Mutating a minibinder against the T6SS immunity protein Tdi1

The target was the T6SS immunity protein Tdi1 C-terminal domain-containing protein.

Target sequence: MTRTIGIDFSFTHPVDVSDTVHTLIKGGMTPLCDGALLYLIDEDGLFNWQKTSPSTLAEVLTEMGNRRWADRTVGMSLLFPGAERDFGGDLLFHPGRTCLSYAITINAKRLPNSIFCDMGWYLQRLVPSLEPLGLSEVETQDSP

Starting binder sequence: DSLRMRIEFDEDGNITFLEITYYRSDDDGDEYLRLIIDFKNGKVKFDDEENDEIESLLDFVFR

The predicted pose of the binder on its target:
Amino acid sequence: MTRTIGIDFSFTHPVDVSDTVHTLIKGGMTPLCDGALLYLIDEDGLFNWQKTSPSTLAEVLTEMGNRRWADRTVGMSLLFPGAERDFGGDLLFHPGRTCLSYAITINAKRLPNSIFCDMGWYLQRLVPSLEPLGLSEVETQDSP
Amino acid sequence: DSLRMRIEFDEDGNITFLEITYYRSDDDGDEYLRLIIDFKNGKVKFDDEENDEIESLLDFVFR
Repeated sequence: MTRTIGIDFSFTHPVDVSDTVHTLIKGGMTPLCDGALLYLIDEDGLFNWQKTSPSTLAEVLTEMGNRRWADRTVGMSLLFPGAERDFGGDLLFHPGRTCLSYAITINAKRLPNSIFCDMGWYLQRLVPSLEPLGLSEVETQDSP
Repeated sequence: DSLRMRIEFDEDGNITFLEITYYRSDDDGDEYLRLIIDFKNGKVKFDDEENDEIESLLDFVFR
């Protein structure tokens, strides 16, 4: 029913959570989702996302990067600002921090007259920001 | 229909490998198409050059 659309990034060494998110924000993404921050620290495998004030961004990123969560998935919703609506999805930092996933779950930008997401659009904006962090592999998926 | 892509980079940020995989299933049957470019070894493999969806995938890669 809903397509699975996402991008997996692999790095030659662990990335820093706060540095990565700030680099993506500098590259044009926003952590604001309808006026709030949506983030994940997956303590128990239930993937319970949290909502908090935008003013707490620095504290949230510091806690997500805390070494006590190094073996857990942490994440934050990050969007691209749009003229009519924002679009994008969820950025996940996997245990060990050498793999990230960006799930495209909100208003996916599609190729004209196509069922497929315009994955190149996302890659043009994500890869330049992530490459300096040691990016070694990218894998995209767009499937039923 | 599904579309997957895998890209590998060297330490300087150059693309060294590209794989694009397209799968289509309809009432007439299934179709599986794969384009592989290995930039390190100068090799290109394409399972079906007659597939119009590969042109769309190449536009995605090289736009």

All the structures and binding outcomes below were computed by a model, and none was measured in the lab.

The first candidate was D1N, in the loop at the binder's N-terminus. The aspartate lay against target I115 and F116 and made a backbone hydrogen bond to target R3. The candidate ranked better than the starting design and became the template, the design on which further mutations were made. N1 kept the I115 and F116 contacts and added target P144, though the bond to R3 was gone. Elsewhere, binder E53 picked up target L111 and S114, while binder R6 lost its salt bridge to target E137. P144 ends the target chain, so removing a negative charge near that acidic terminus may have helped.

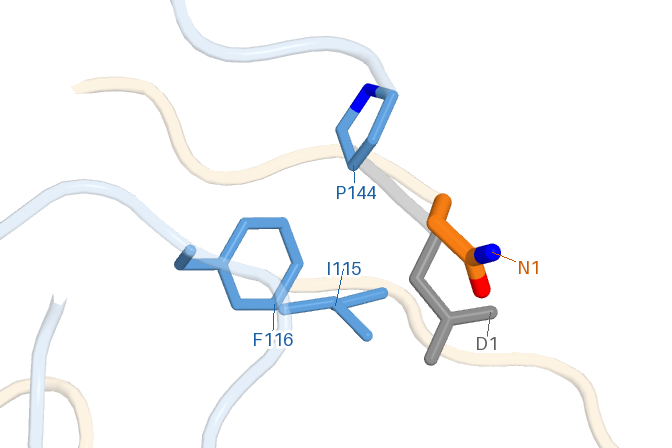
D1N beside target I115, F116 and P144, with the old side chain in gray, the new one in orange and the target residues in blue. The close-ups each come from a single predicted structure, whose polar contacts are dashed; the text counts only contacts that most of the models share.

L3E changed a leucine in the binder's first strand that rested on target F116 and paired, backbone to backbone, with target D142. Predicted binding was far weaker. The glutamate kept both contacts but put its charge close to D142, and binder N1 lost touch with F116. Repulsion between the acids, along with a less hydrophobic partner for the phenyl ring, was the likely cost.

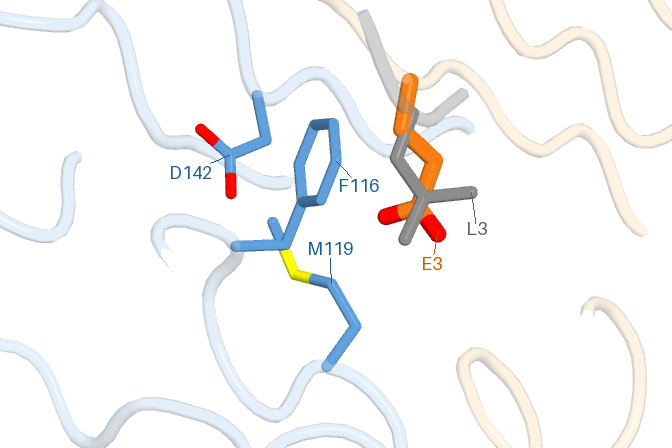
L3E with target F116, M119 and D142.

L3W replaced the same leucine, next to target F116 and D142, with a large aromatic residue. This candidate ranked far worse than the template. The model could not place the binder on the target with any certainty, so there were no new contacts to interpret. One possibility was that the indole ring needed more room than the site offered.

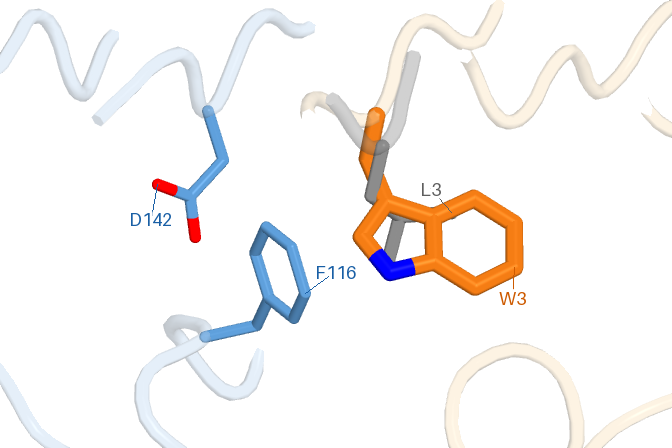
L3W with target F116 and D142.

Further along the strand, M5S replaced a methionine that hydrogen-bonded to target T140 through its backbone. The result was a better predicted binder, and it became the template. S5 kept the backbone bonds and added a side-chain hydrogen bond to T140. New hydrogen bonds also joined the backbone of binder G13 to target E131, and binder S56 to the backbone of target G120. A small hydroxyl side chain probably suited the neighboring threonine, and the loss of bulk may have let the binder's helix settle closer.

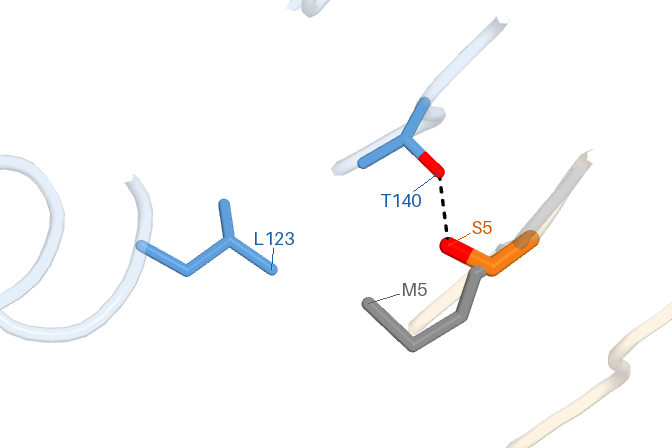
M5S with target L123 and T140.

R6K exchanged one positive residue for another at a first-strand position touching target E137 and E139. The ranking was about the same, and the template kept its arginine. Lysine reached the same glutamates, which suggested that either long, basic side chain could serve beside this acidic patch.

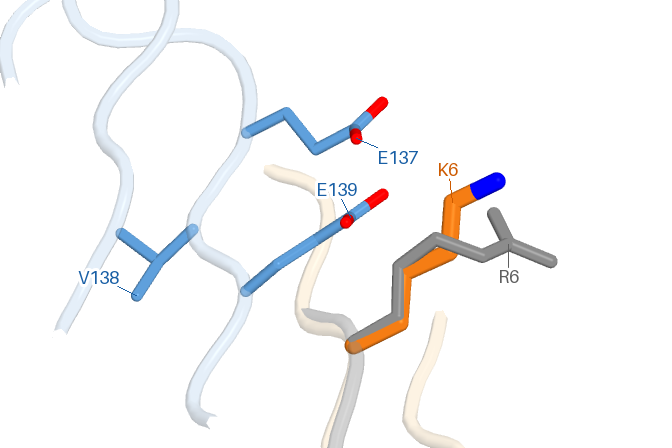
R6K with target E137, V138 and E139.

R6K/R24E combined that exchange beside target E137 and E139 with a charge reversal in the binder's second strand, where R24 had no lasting contact with the target. The pair underperformed the template in silico. K6 still touched both glutamates, and E24 found no stable partner. Since R6K alone had been neutral, R24E was the probable cause, although the contacts did not show why.

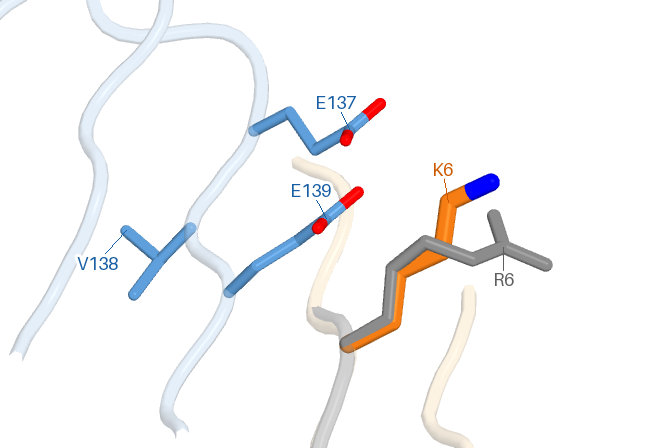
The R6K mutation of R6K/R24E, with target E137, V138 and E139.

In the binder's helix, E53W replaced a glutamate that hydrogen-bonded to target S114 and leaned on target F116. By the model, this candidate was less likely to bind. Tryptophan still met F116 but made no bond to S114, and binder N1 lost its contacts with target I115 and F116. The larger ring seemed to give up a useful polar interaction while unsettling the binder's N-terminus.

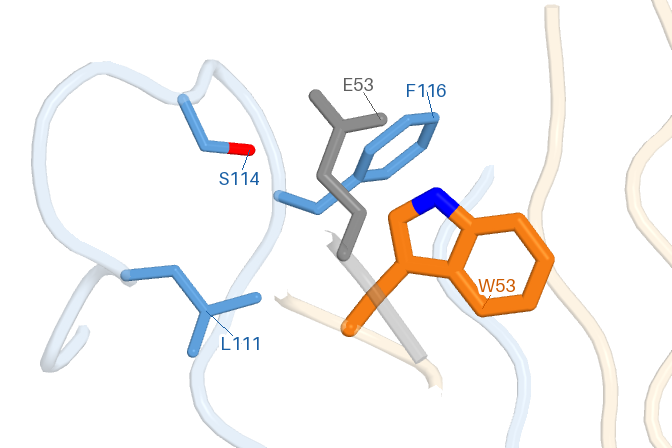
E53W with target L111, S114 and F116.

E53P put proline in place of the same glutamate, the partner of target S114 and F116. It was a far poorer predicted binder than the template. P53 touched target L111 and F116, but the S114 hydrogen bond was absent. Proline also lacks the backbone NH that a helix uses for hydrogen bonding, so distortion of the helix may explain why it cost more than tryptophan.

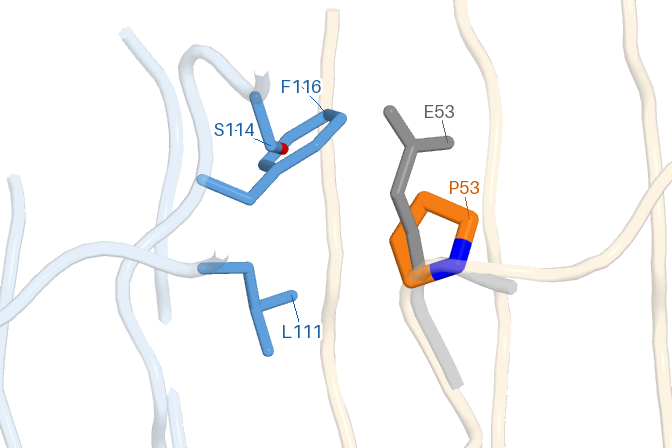
E53P with target L111, S114 and F116.

E8L/K43E altered the binder's first and fourth strands. E8 had sat close to the like charge of target E137, whereas K43 had no consistent target contact. This candidate outperformed the template in silico, and both mutations were carried forward. L8 lay against E137, binder R6 gained a salt bridge to target E139, and E43 made no regular contact. Relief of repulsion beside the target's acidic strand was a plausible reason, but neither mutation was tried alone, so the gain could not be assigned to one of them.

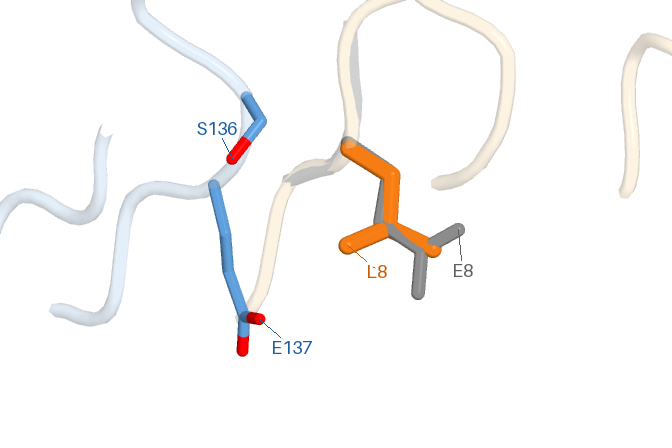
The E8L mutation of E8L/K43E, with target S136 and E137.

G13S added a side chain to a binder loop glycine that only grazed target E131. Predicted binding was essentially unchanged, so the template stayed as it was. Serine made fuller contact with E131, but a small extra contact at the edge of the interface apparently counted for little.

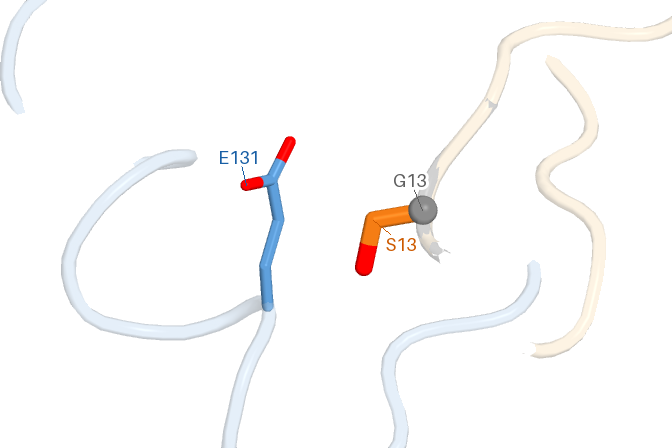
G13S with target E131.

R6K was then tried on the updated template, in which the arginine touched target E137 and E139 and formed salt bridges with both. The candidate ranked about level and was not adopted. Lysine retained only a contact with E139, without either salt bridge. Those particular bridges therefore seemed dispensable, perhaps because a positive charge remained nearby, or because exposed ion pairs compete with water.

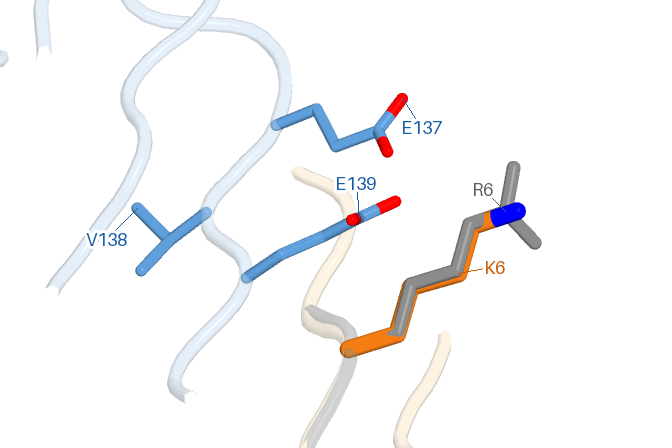
R6K with target E137, V138 and E139.

E53P was also repeated on this template, where the glutamate contacted target L111, S114 and F116 and hydrogen-bonded to S114. Predicted binding came out far weaker. Proline kept L111 and F116 but lost S114 altogether. As before, the missing hydrogen bond and strain in the helix were the likely causes.

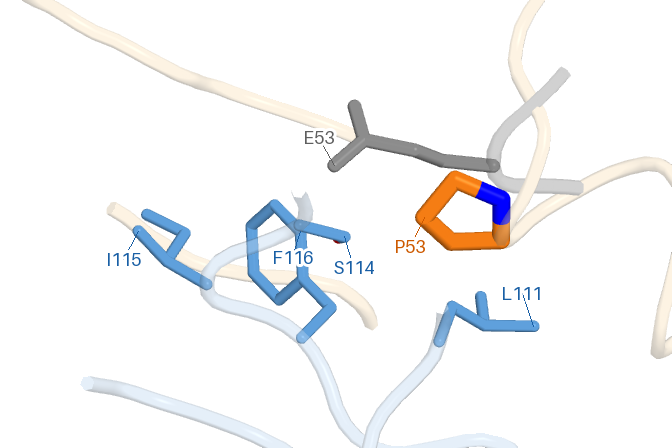
E53P with target L111, S114, I115 and F116.

E50P placed a proline a little earlier in the binder, at a loop glutamate with no persistent target contact. The model found it about as likely to bind as the template, which was retained. P50 did not engage the target either. Loops often accommodate proline more readily than helices do, and this position had no interface bond to lose.

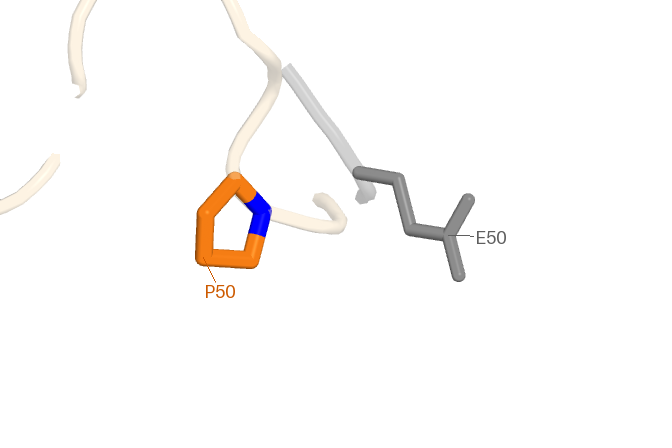
E50P, with no target residue near enough to be drawn.

F9I changed a first-strand phenylalanine that nestled among target V127, L135, S136 and V138 and paired with the backbone of S136. It performed about the same in silico, and F9 stayed in the template. Isoleucine preserved the backbone pairing and the L135 and S136 contacts but did not reach the valines, and binder R6 no longer lay against target E137. A smaller hydrophobic residue well suited to strands appeared to be enough here.

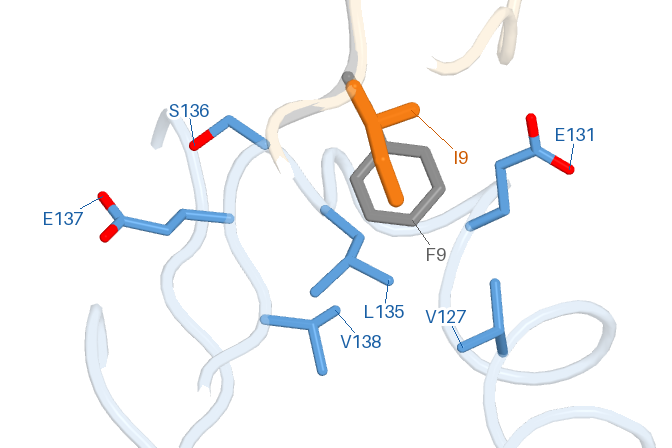
F9I with target V127, E131, L135, S136, E137 and V138.

G13S/E53P changed both the loop glycine that skimmed target E131 and the helix glutamate that met target L111, S114 and F116. The combination ranked far worse. S13 contacted E131, P53 kept only F116, and binder R24 came to rest on target I115. On this template G13S alone had been neutral and E53P alone very costly, so the proline most likely drove the decline.

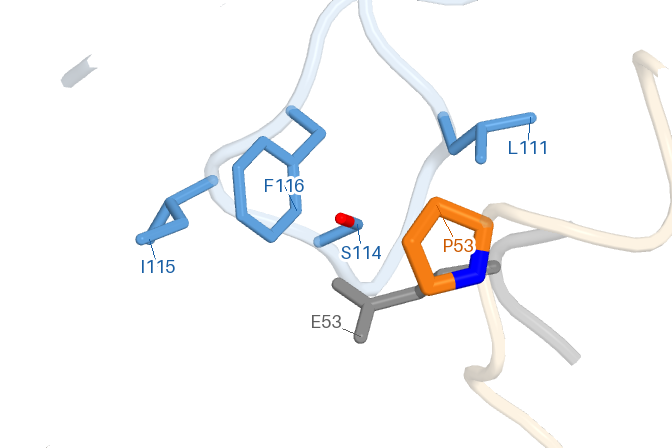
The E53P mutation of G13S/E53P, with target L111, S114, I115 and F116.

F60Q replaced a phenylalanine in the binder's helix that lay across L123, Q124 and V127 of a target helix. The model made this candidate far less likely to bind. Glutamine held no stable contact with the target, and binder S56 lost its hydrogen bonds to target D118 and the backbone of target G120. The ring probably anchored one helix against a largely hydrophobic patch on the other, a job that a flexible polar amide would do poorly.

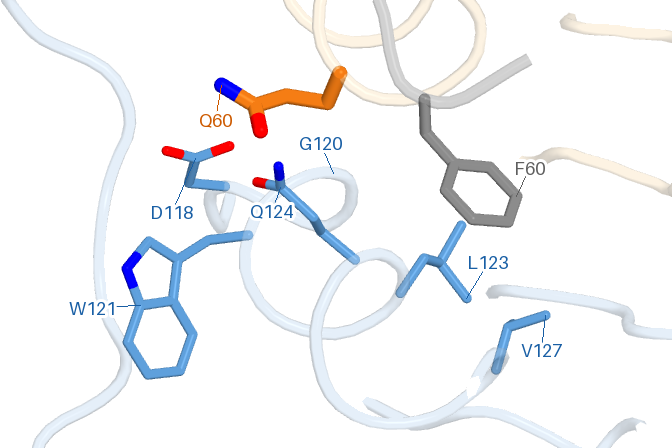
F60Q with target D118, G120, W121, L123, Q124 and V127.

R6K/G13S mutated the arginine that bridged to target E137 and E139 together with the glycine at the fringe of target E131. It was a comparable predicted binder and did not replace the template. K6 touched only E139, with no salt bridges, and S13 lay against E131. Each behaved as it had alone, with no sign that they reinforced one another.

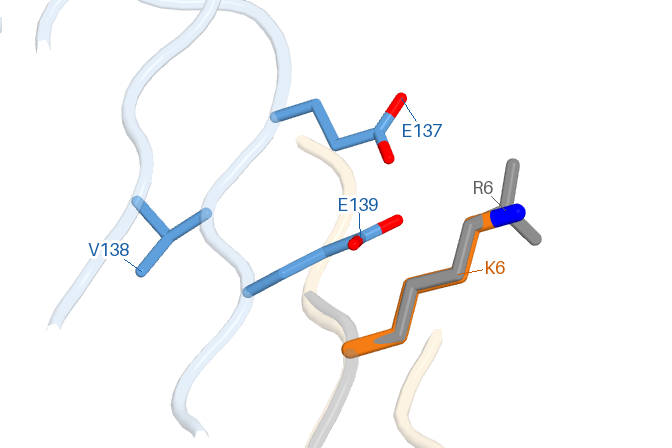
The R6K mutation of R6K/G13S, with target E137, V138 and E139.

The best design overall was the template carrying D1N/M5S/E8L/K43E. It ranked far better than the starting design, and its interface was predicted with confidence.

Final binder sequence: NSLRSRILFDEDGNITFLEITYYRSDDDGDEYLRLIIDFKNGEVKFDDEENDEIESLLDFVFR

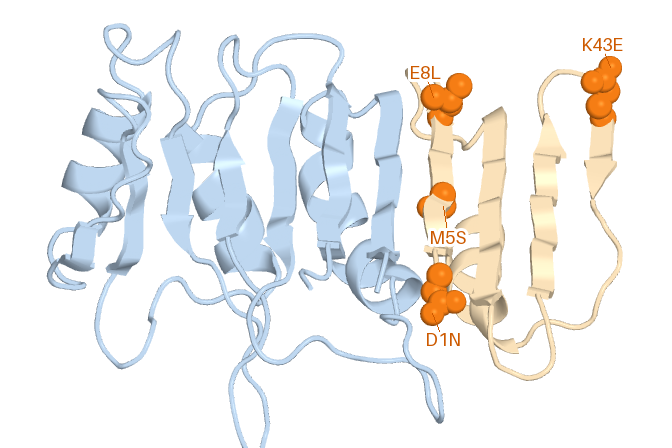
The whole final complex, with the target in pale blue, the binder in pale orange and the side chains of D1N/M5S/E8L/K43E as orange spheres.

The predictions favored a binder whose first strand paired with the target's C-terminal strand, with backbone hydrogen bonds from binder positions 3, 5, 7 and 9 to target D142, T140, V138 and S136. Along that stretch they favored neutral asparagine over aspartate at position 1, leucine at 3 against target F116, and a small hydrogen-bonding serine at 5 beside target T140. Either arginine or lysine served at 6, facing the target's glutamates, and either phenylalanine or isoleucine at 9. Leucine in place of glutamate at 8, next to target E137, was favored in company with K43E.

The binder's helix supplied the other part of the interface. Here the predictions favored a glutamate at 53 that could hydrogen-bond to target S114, and a hydrophobic ring at 60 over target L123, Q124 and V127. In the final model, binder S56 also bonded to target D118 and the backbone of G120 and W121, binder L57 met target M119, and binder Y22 in the second strand met target F116, though these positions were never varied. The changes to avoid, by the model, were an acid or a very bulky ring at binder position 3, tryptophan or especially proline at 53, a polar residue such as glutamine at 60, and probably glutamate at 24.